# Designing a minibinder for a PadR family regulator

A lone tryptophan sat among the tyrosines, lysines and arginines of the binding site on the target, a DNA-binding PadR family transcriptional regulator from Bacillota. The binder was a helical miniprotein of 66 residues. All structures and binding effects here came from computation rather than measurement.

Target sequence: MKKGNDDVLNGITQEMRRGTITLAVLSQLQEPQYGYSLIVLMNEKGFEIEANTLYPLLRRLEKQGVLESSWDTDGTKPRKYYKLSEFGLDAYSRLTAAWKNLNSSINILIDEEGDND

Starting binder: SEDEKALAVWKFLKEVAKKDPKLALRIVIEMLKSAKSGEMIDVLYNFQDEIEDILEEEEEEEEEEQ

Here is the predicted structure of the unmutated complex.
């Protein structure tokens, strides 16, 4: 029973993370980044993400026109860099505003020190 | 070095995909199960995307011919 309770709590926590992962990724693509540098950068900032989650997301966002990519062949191997497209910049701006509004609403709901009721 | 290994894998997979993109995809999927370096992981995922685009184009052509 105790192990089952931890699984439930972990599941709920992962639901919260899934709702924010796209915004978190877009926030790091105002300048070009390649996939593994994003994993390192986001983990350093406390947003853990694995390659098997990140790379399919990058592909999907590129196909949707949110990201654009370019190949860099100056090094010893080709690297594919991603950044926000023009549409992606607008999408990121709108998502950021939506997140701030949602965050404010959630904080009101969970603020038990709130006394206007 | 890890960069040299990733480049060699890239070149090998490019040659395999020219002849048999489905085989190249199977190789990429197997290599991802054990890839540990960021350079190798990046190469494998980016190449998987390229192969999948090739295979999607082949499927569209076959459907149009039917």
């Amino acid at each position: 029973m105790k192990k089952g309770n931890d699984d439930v709590l972990n599941g709920i926590t992962q639901e919260m993370r899934r709702g924010t992962i796209t915004l978190a990724v877009l926030s790091q693509l105002q300048e070009p980044q390649y996939g593994y540098s994003l994993i390192v950068l986001m983990n350093e900032k406390g947003f853990e993400i694995e390659a098997n989650t990140l790379y399919p997301l990058l592909r999907r966002l590129e196909k949707q026109g949110v990201l654009e990519s370019s190949w860099d062949t100056d090094g010893t191997k080709p690297r594919k860099y991603y950044k926000l497209s023009e549409f992606g910049l607008d999408a990121y701006s709108r998502l950021t505003a939506a997140w701030k509004n949602l965050n404010s609403s959630i904080n009101i709901l969970i603020d038990e020190e709130g006394d206007n009721d | 070095s890890e960069d040299e290994k990733a480049l060699a894998v890239w070149k090998f997979l490019k040659e395999v995909a020219k002849k048999d993109p489905k085989l190249a995809l199977r190789i990429v999927i197997e290599m991802l199960k054990s890839a540990k370096s960021g350079e190798m992981i990046d190469v494998l995922y980016n190449f998987q995307d390229e192969i999948e685009d090739i295979l999607e184009e082949e499927e569209e052509e076959e459907e149009e011919e039917q």

Each mutation was made on the incumbent, the best design up to that point.

## 1. N46R

Binder Asn46, in helix 3, rested against target Trp71 and Lys80. With N46R logged, predicted affinity was maintained. The arginine kept Trp71 and exchanged Lys80 for target Pro78, hydrogen-bonding to its backbone. Other contacts shifted, including the loss of binder Asp3's salt bridge to target Lys77, so gains and losses may have cancelled. The starting design remained the incumbent.

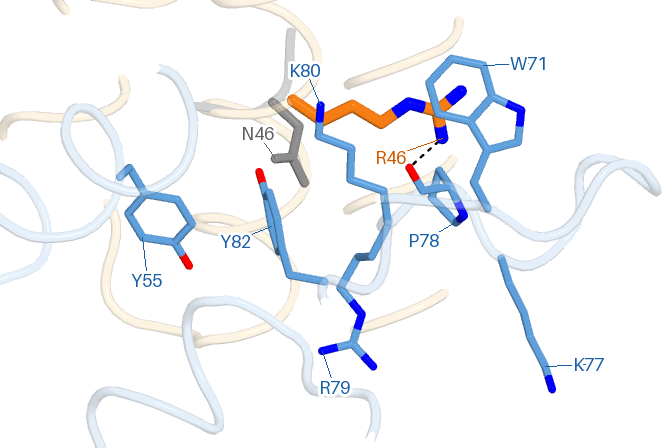
N46R, with the old side chain gray, the new one orange, and target residues including Trp71, Pro78 and Lys80 blue. Dashes in these pictures mark polar contacts in a single prediction; only those that persist from model to model count as bonds in the text.

## 2. D49A

Binder Asp49, in helix 3, met target Arg59 through packing, a backbone hydrogen bond and a salt bridge. Note: D49A was expected to weaken the complex. Alanine preserved the packing and backbone bond, so the likely cost was having no polar side chain to engage the arginine. The mutation was dropped.

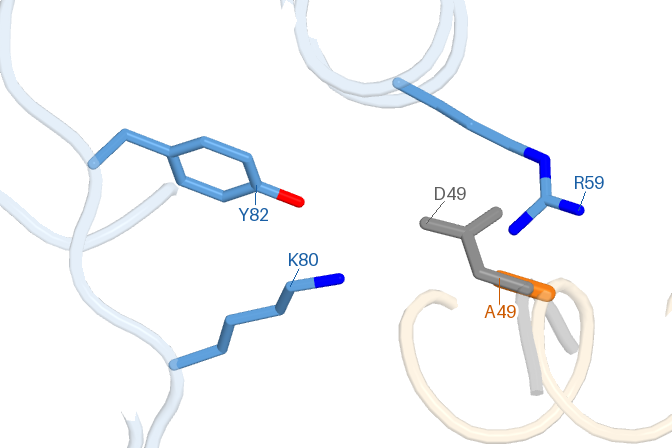
D49A beside target Arg59, Lys80 and Tyr82.

## 3. E52L

Binder Glu52, in helix 3, also formed a salt bridge with target Arg59. The E52L variant's modelled grip on the target was tighter than before. Leucine lay against Arg59, while binder Asp42 lost its packing with target Tyr55. Perhaps a nonpolar residue suited this crowded acidic stretch, where neighbours already paired with the arginine's charge. E52L was carried forward.

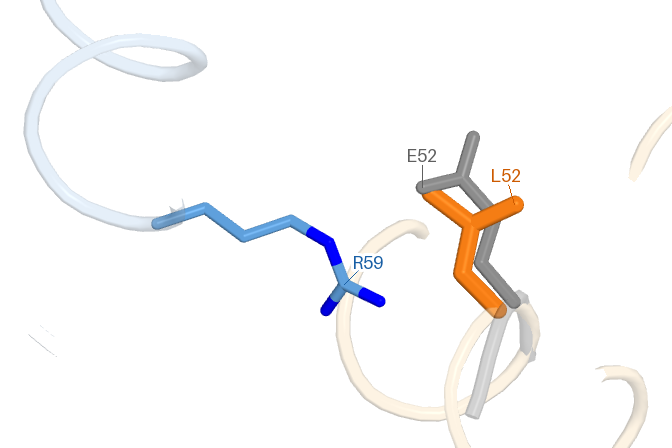
E52L next to target Arg59.

## 4. A6I

Binder Ala6, in helix 1, made no lasting contact with the target. All told, the A6I variant was predicted to bind more strongly. Isoleucine reached target Lys77, which binder Leu7 ceased to touch. Binder Asp3 gained a hydrogen bond to target Thr76, and binder Glu39 gained one to target Tyr34. The larger side chain probably helped by covering the lysine's hydrocarbon stem. A6I joined the incumbent.

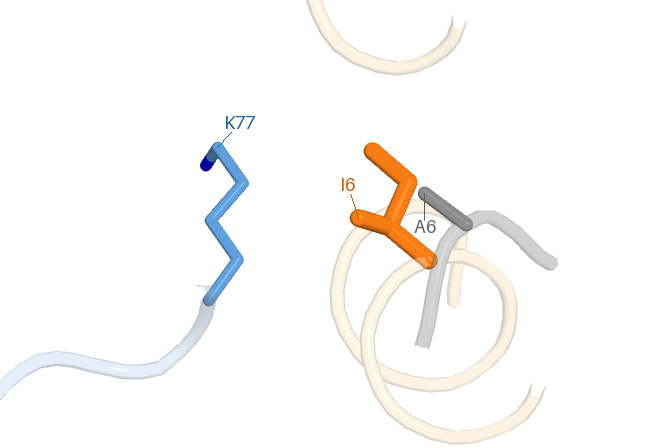
A6I alongside target Lys77.

## 5. L52W

Binder Leu52 leaned on target Arg59. L52W was logged, and computed affinity held about level. Tryptophan only grazed the arginine, while binder Val43 picked up target Pro78. This suggested that the earlier gain at position 52 owed more to replacing glutamate than to close packing. Leucine stayed.

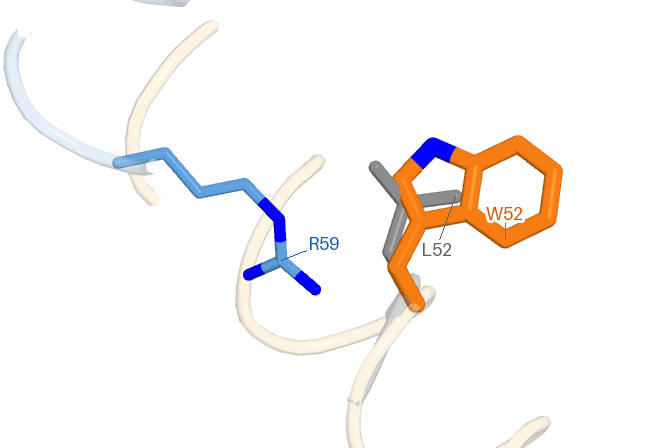
L52W near target Arg59.

## 6. N46S

Binder Asn46 still lay against target Trp71 and Lys80. Note: N46S was expected to strengthen the complex. Serine kept both partners. Binder Val43 now touched target Pro78, and binder Asp49 hydrogen-bonded to target Tyr82, although it also approached the like charge of target Glu62. Arginine had been tolerated here, but the small serine may have let its neighbours settle closer. N46S was kept.

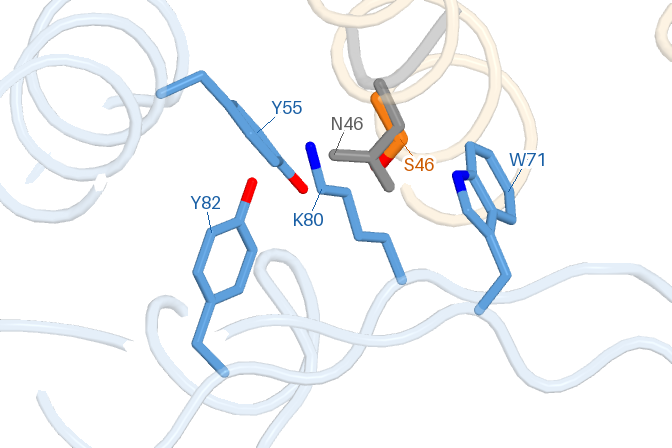
N46S among target Tyr55, Trp71, Lys80 and Tyr82.

## 7. D49S

Binder Asp49 now had salt bridges to target Arg59 and Lys80, a hydrogen bond to Tyr82, and Glu62 close by. The D49S variant's predicted grip was no tighter or looser than before. Serine lost the salt bridges and the Tyr82 bond, but hydrogen-bonded to Arg59 in addition to the backbone bond. That polar contact, with relief from Glu62, may have compensated. Alanine had lacked such a contact, though it was tested on an earlier incumbent. Aspartate stayed.

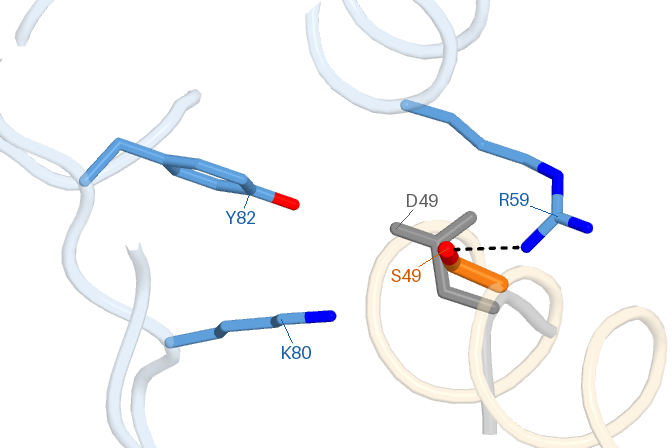
D49S with target Arg59, Lys80 and Tyr82.

## 8. E39F

Binder Glu39, in helix 3, nestled against target Tyr34, Tyr36 and Lys77, with a hydrogen bond to Tyr34 and a salt bridge to Arg79. All told, the E39F variant bound more weakly in the model. The ring touched Lys77 and Arg79 but could form neither polar bond, a likely cause of the decline. Binder Asp3 and Ile6 also let go of target Thr76 and Lys77, respectively, and new packing by binder Ile41 and Asp42 apparently did not compensate. Glutamate was retained.

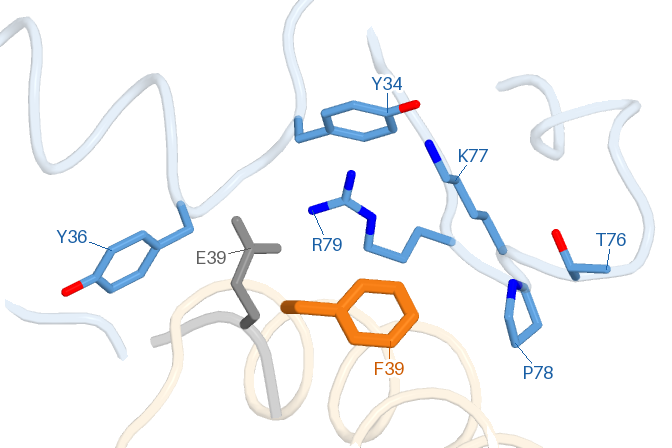
E39F amid target Tyr34, Tyr36, Lys77 and Arg79.

## 9. K22R

Binder Lys22, in helix 2, had no stable partner on the target. With K22R logged, predicted affinity was essentially unchanged. Arginine found no partner either, as might be expected of a conservative swap away from the interface. The incumbent stood.

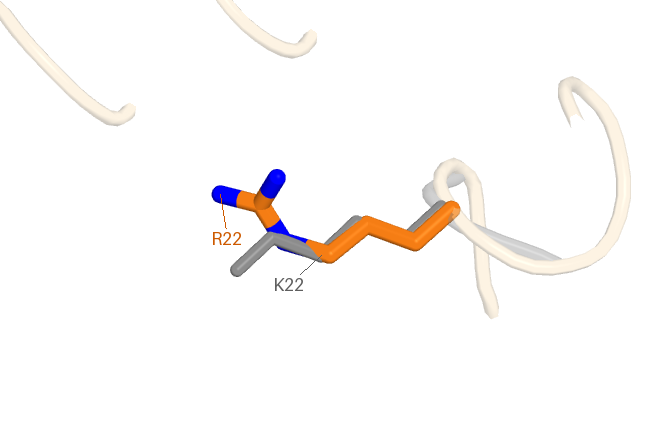
K22R, with no target residue near enough to draw.

## 10. L55I

Binder Leu55 belonged to helix 3 but did not consistently touch the target. Note: L55I was expected to leave the complex unchanged. Isoleucine likewise stayed clear, so its different branching probably mattered little to the interface. The mutation was not adopted.

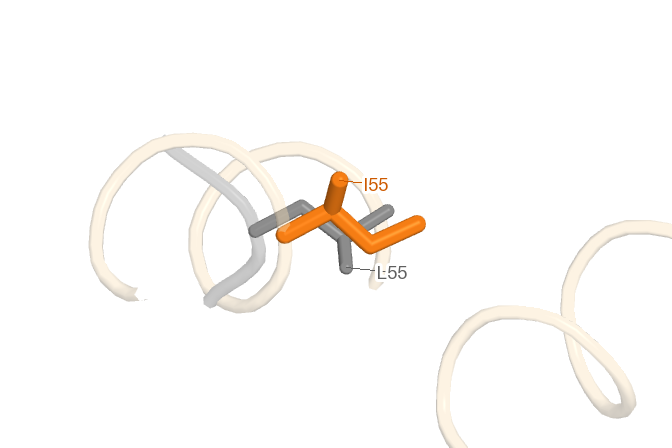
L55I, with the target too distant to appear.

## 11. I29K

Binder Ile29, in helix 2, made no persistent target contact. The I29K variant's computed grip was about as tight as before. Lysine made none either, and its added charge was presumably too remote to affect the site. Isoleucine remained.

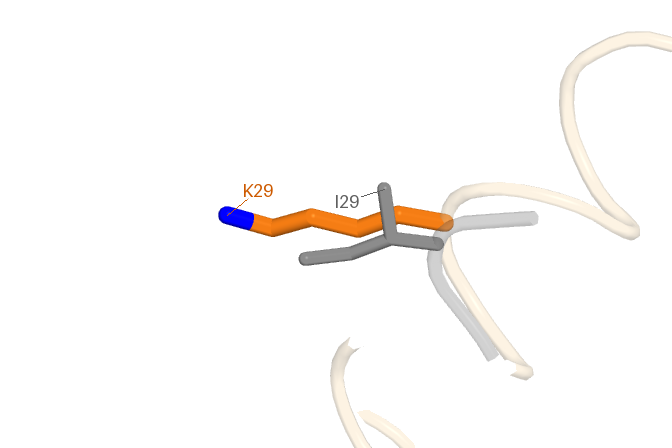
I29K, with no target residue in drawing range.

## 12. E56Q

Binder Glu56, in helix 3, formed salt bridges with target Arg59 and Lys63. All told, the E56Q variant was predicted to bind no differently. Neutral glutamine merely brushed both residues. The bridges may have been dispensable because binder Asp53 paired with the same partners. The incumbent was unchanged.

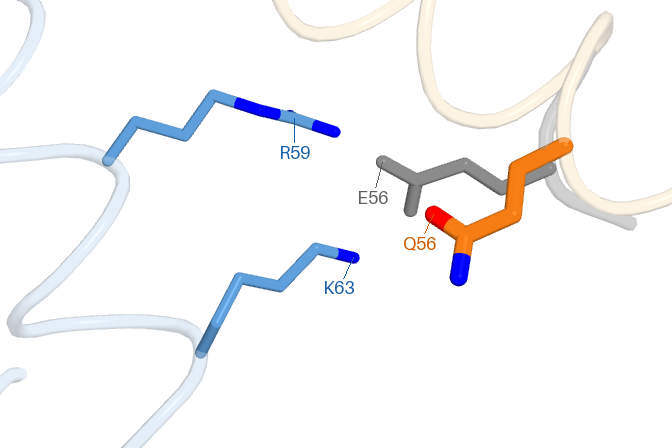
E56Q opposite target Arg59 and Lys63.

## 13. D3T

Binder Asp3, in helix 1, touched target Thr76 and Lys77, with a hydrogen bond to the former and a salt bridge to the latter. D3T was logged, with modelled affinity maintained. Threonine kept the packing without either polar bond, suggesting that those bonds added little, perhaps because water competed for them. Aspartate was left in place.

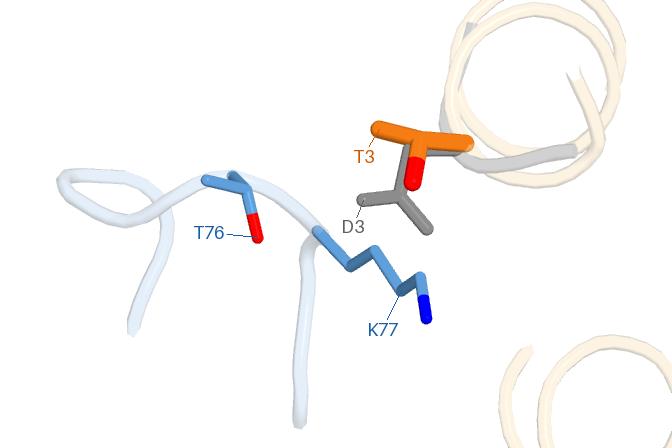
D3T beside target Thr76 and Lys77.

## 14. E56D

Binder Glu56 still bridged target Arg59 and Lys63. Note: E56D was expected to leave the complex about as stable. The shorter acid reached Arg59 but not Lys63. Like glutamine, it implied that this position contributed little. The mutation was set aside.

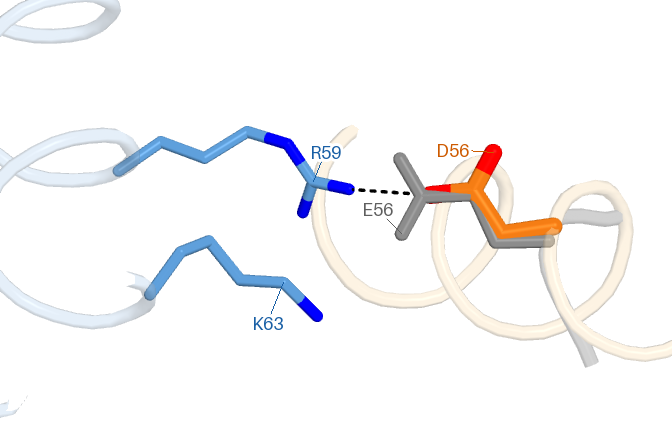
E56D near target Arg59 and Lys63.

## 15. E39R

Binder Glu39 was hydrogen-bonded to target Tyr34, paired with Arg79, and in contact with Tyr36 and Lys77. The E39R variant's predicted grip was far looser than before. Arginine bonded to the Lys77 backbone but placed its positive charge beside both Lys77 and Arg79. Helix 1 lost the same contacts as with phenylalanine, while binder Asp42 gained a salt bridge to target Arg79. Repulsion plausibly explained why reversing the charge cost more than removing it. Glutamate stayed.

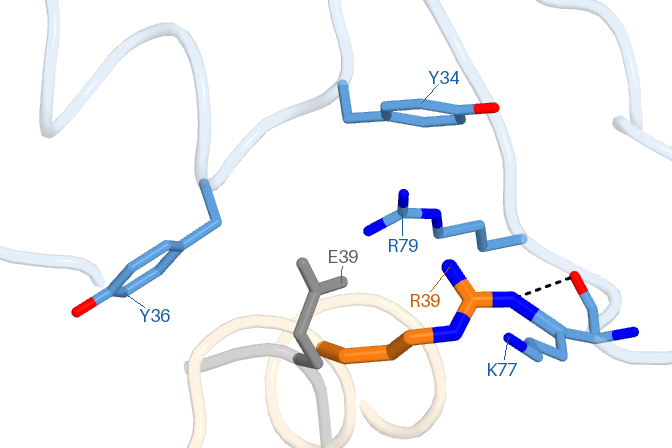
E39R among target Tyr34, Tyr36, Lys77 and Arg79.

## 16. D42V

Binder Asp42, in helix 3, sat among target Tyr34, Tyr36 and Tyr55, hydrogen-bonding to Tyr55 and to the backbone of Gly35 and Tyr36. All told, the D42V variant was predicted to bind far more weakly. It could not be placed reliably on the target, so its contacts were unknown. Aspartate is well suited to the free backbone amides at the start of a helix, and valine's inability to accept those bonds probably removed an anchor. The mutation was rejected.

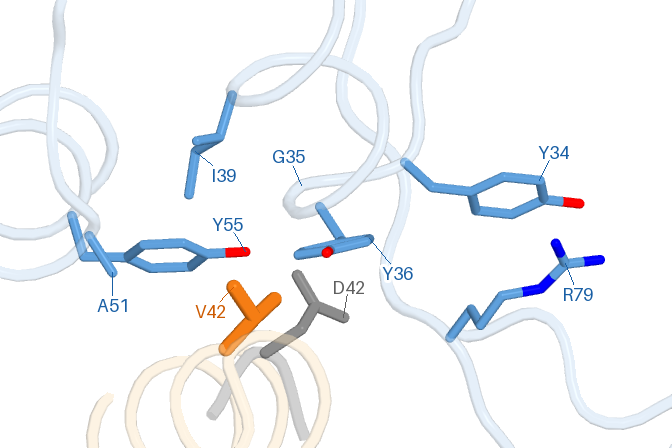
D42V with target Tyr34, Gly35, Tyr36 and Tyr55.

## The final design

The best design combined A6I+N46S+E52L. It was predicted to bind far better than the starting binder, and its interface was modelled with confidence.

Final binder: SEDEKILAVWKFLKEVAKKDPKLALRIVIEMLKSAKSGEMIDVLYSFQDEILDILEEEEEEEEEEQ

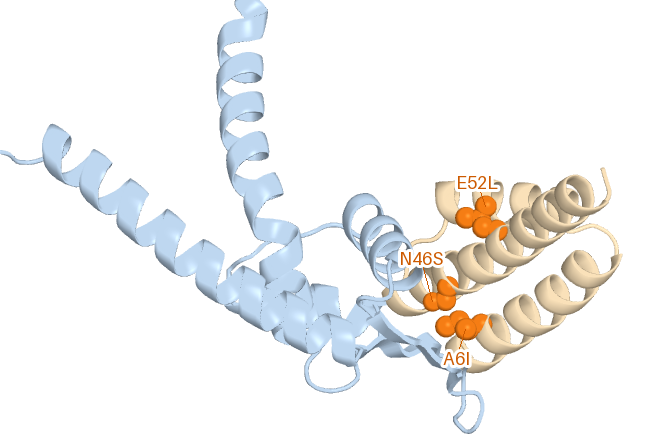
The final complex, with the target pale blue, the binder pale orange, and the A6I+N46S+E52L side chains as orange spheres.

## What this target wanted from a binder

The predictions favored an acidic helix 3 laid across the target's tyrosines and basic residues. Its most sensitive positions were binder Asp42, bonded to the target's Gly35 and Tyr36 backbone, and binder Glu39, paired with target Tyr34 and Arg79. At binder position 49, they favored a polar partner for target Arg59, either aspartate or serine.

Around this core, predicted binding benefited from isoleucine at binder position 6 against target Lys77, a small serine at 46 against target Trp71, and a nonpolar residue at 52. Binder Trp10, Val43, Tyr45, Glu50 and Asp53 also lined the final interface, but their importance went untested. The swaps tried at binder positions 3, 22, 29, 55 and 56 made little difference.

The predictions argued against alanine at binder position 49, an aromatic ring at 39, and above all a positive charge at 39 or a nonpolar valine in place of Asp42.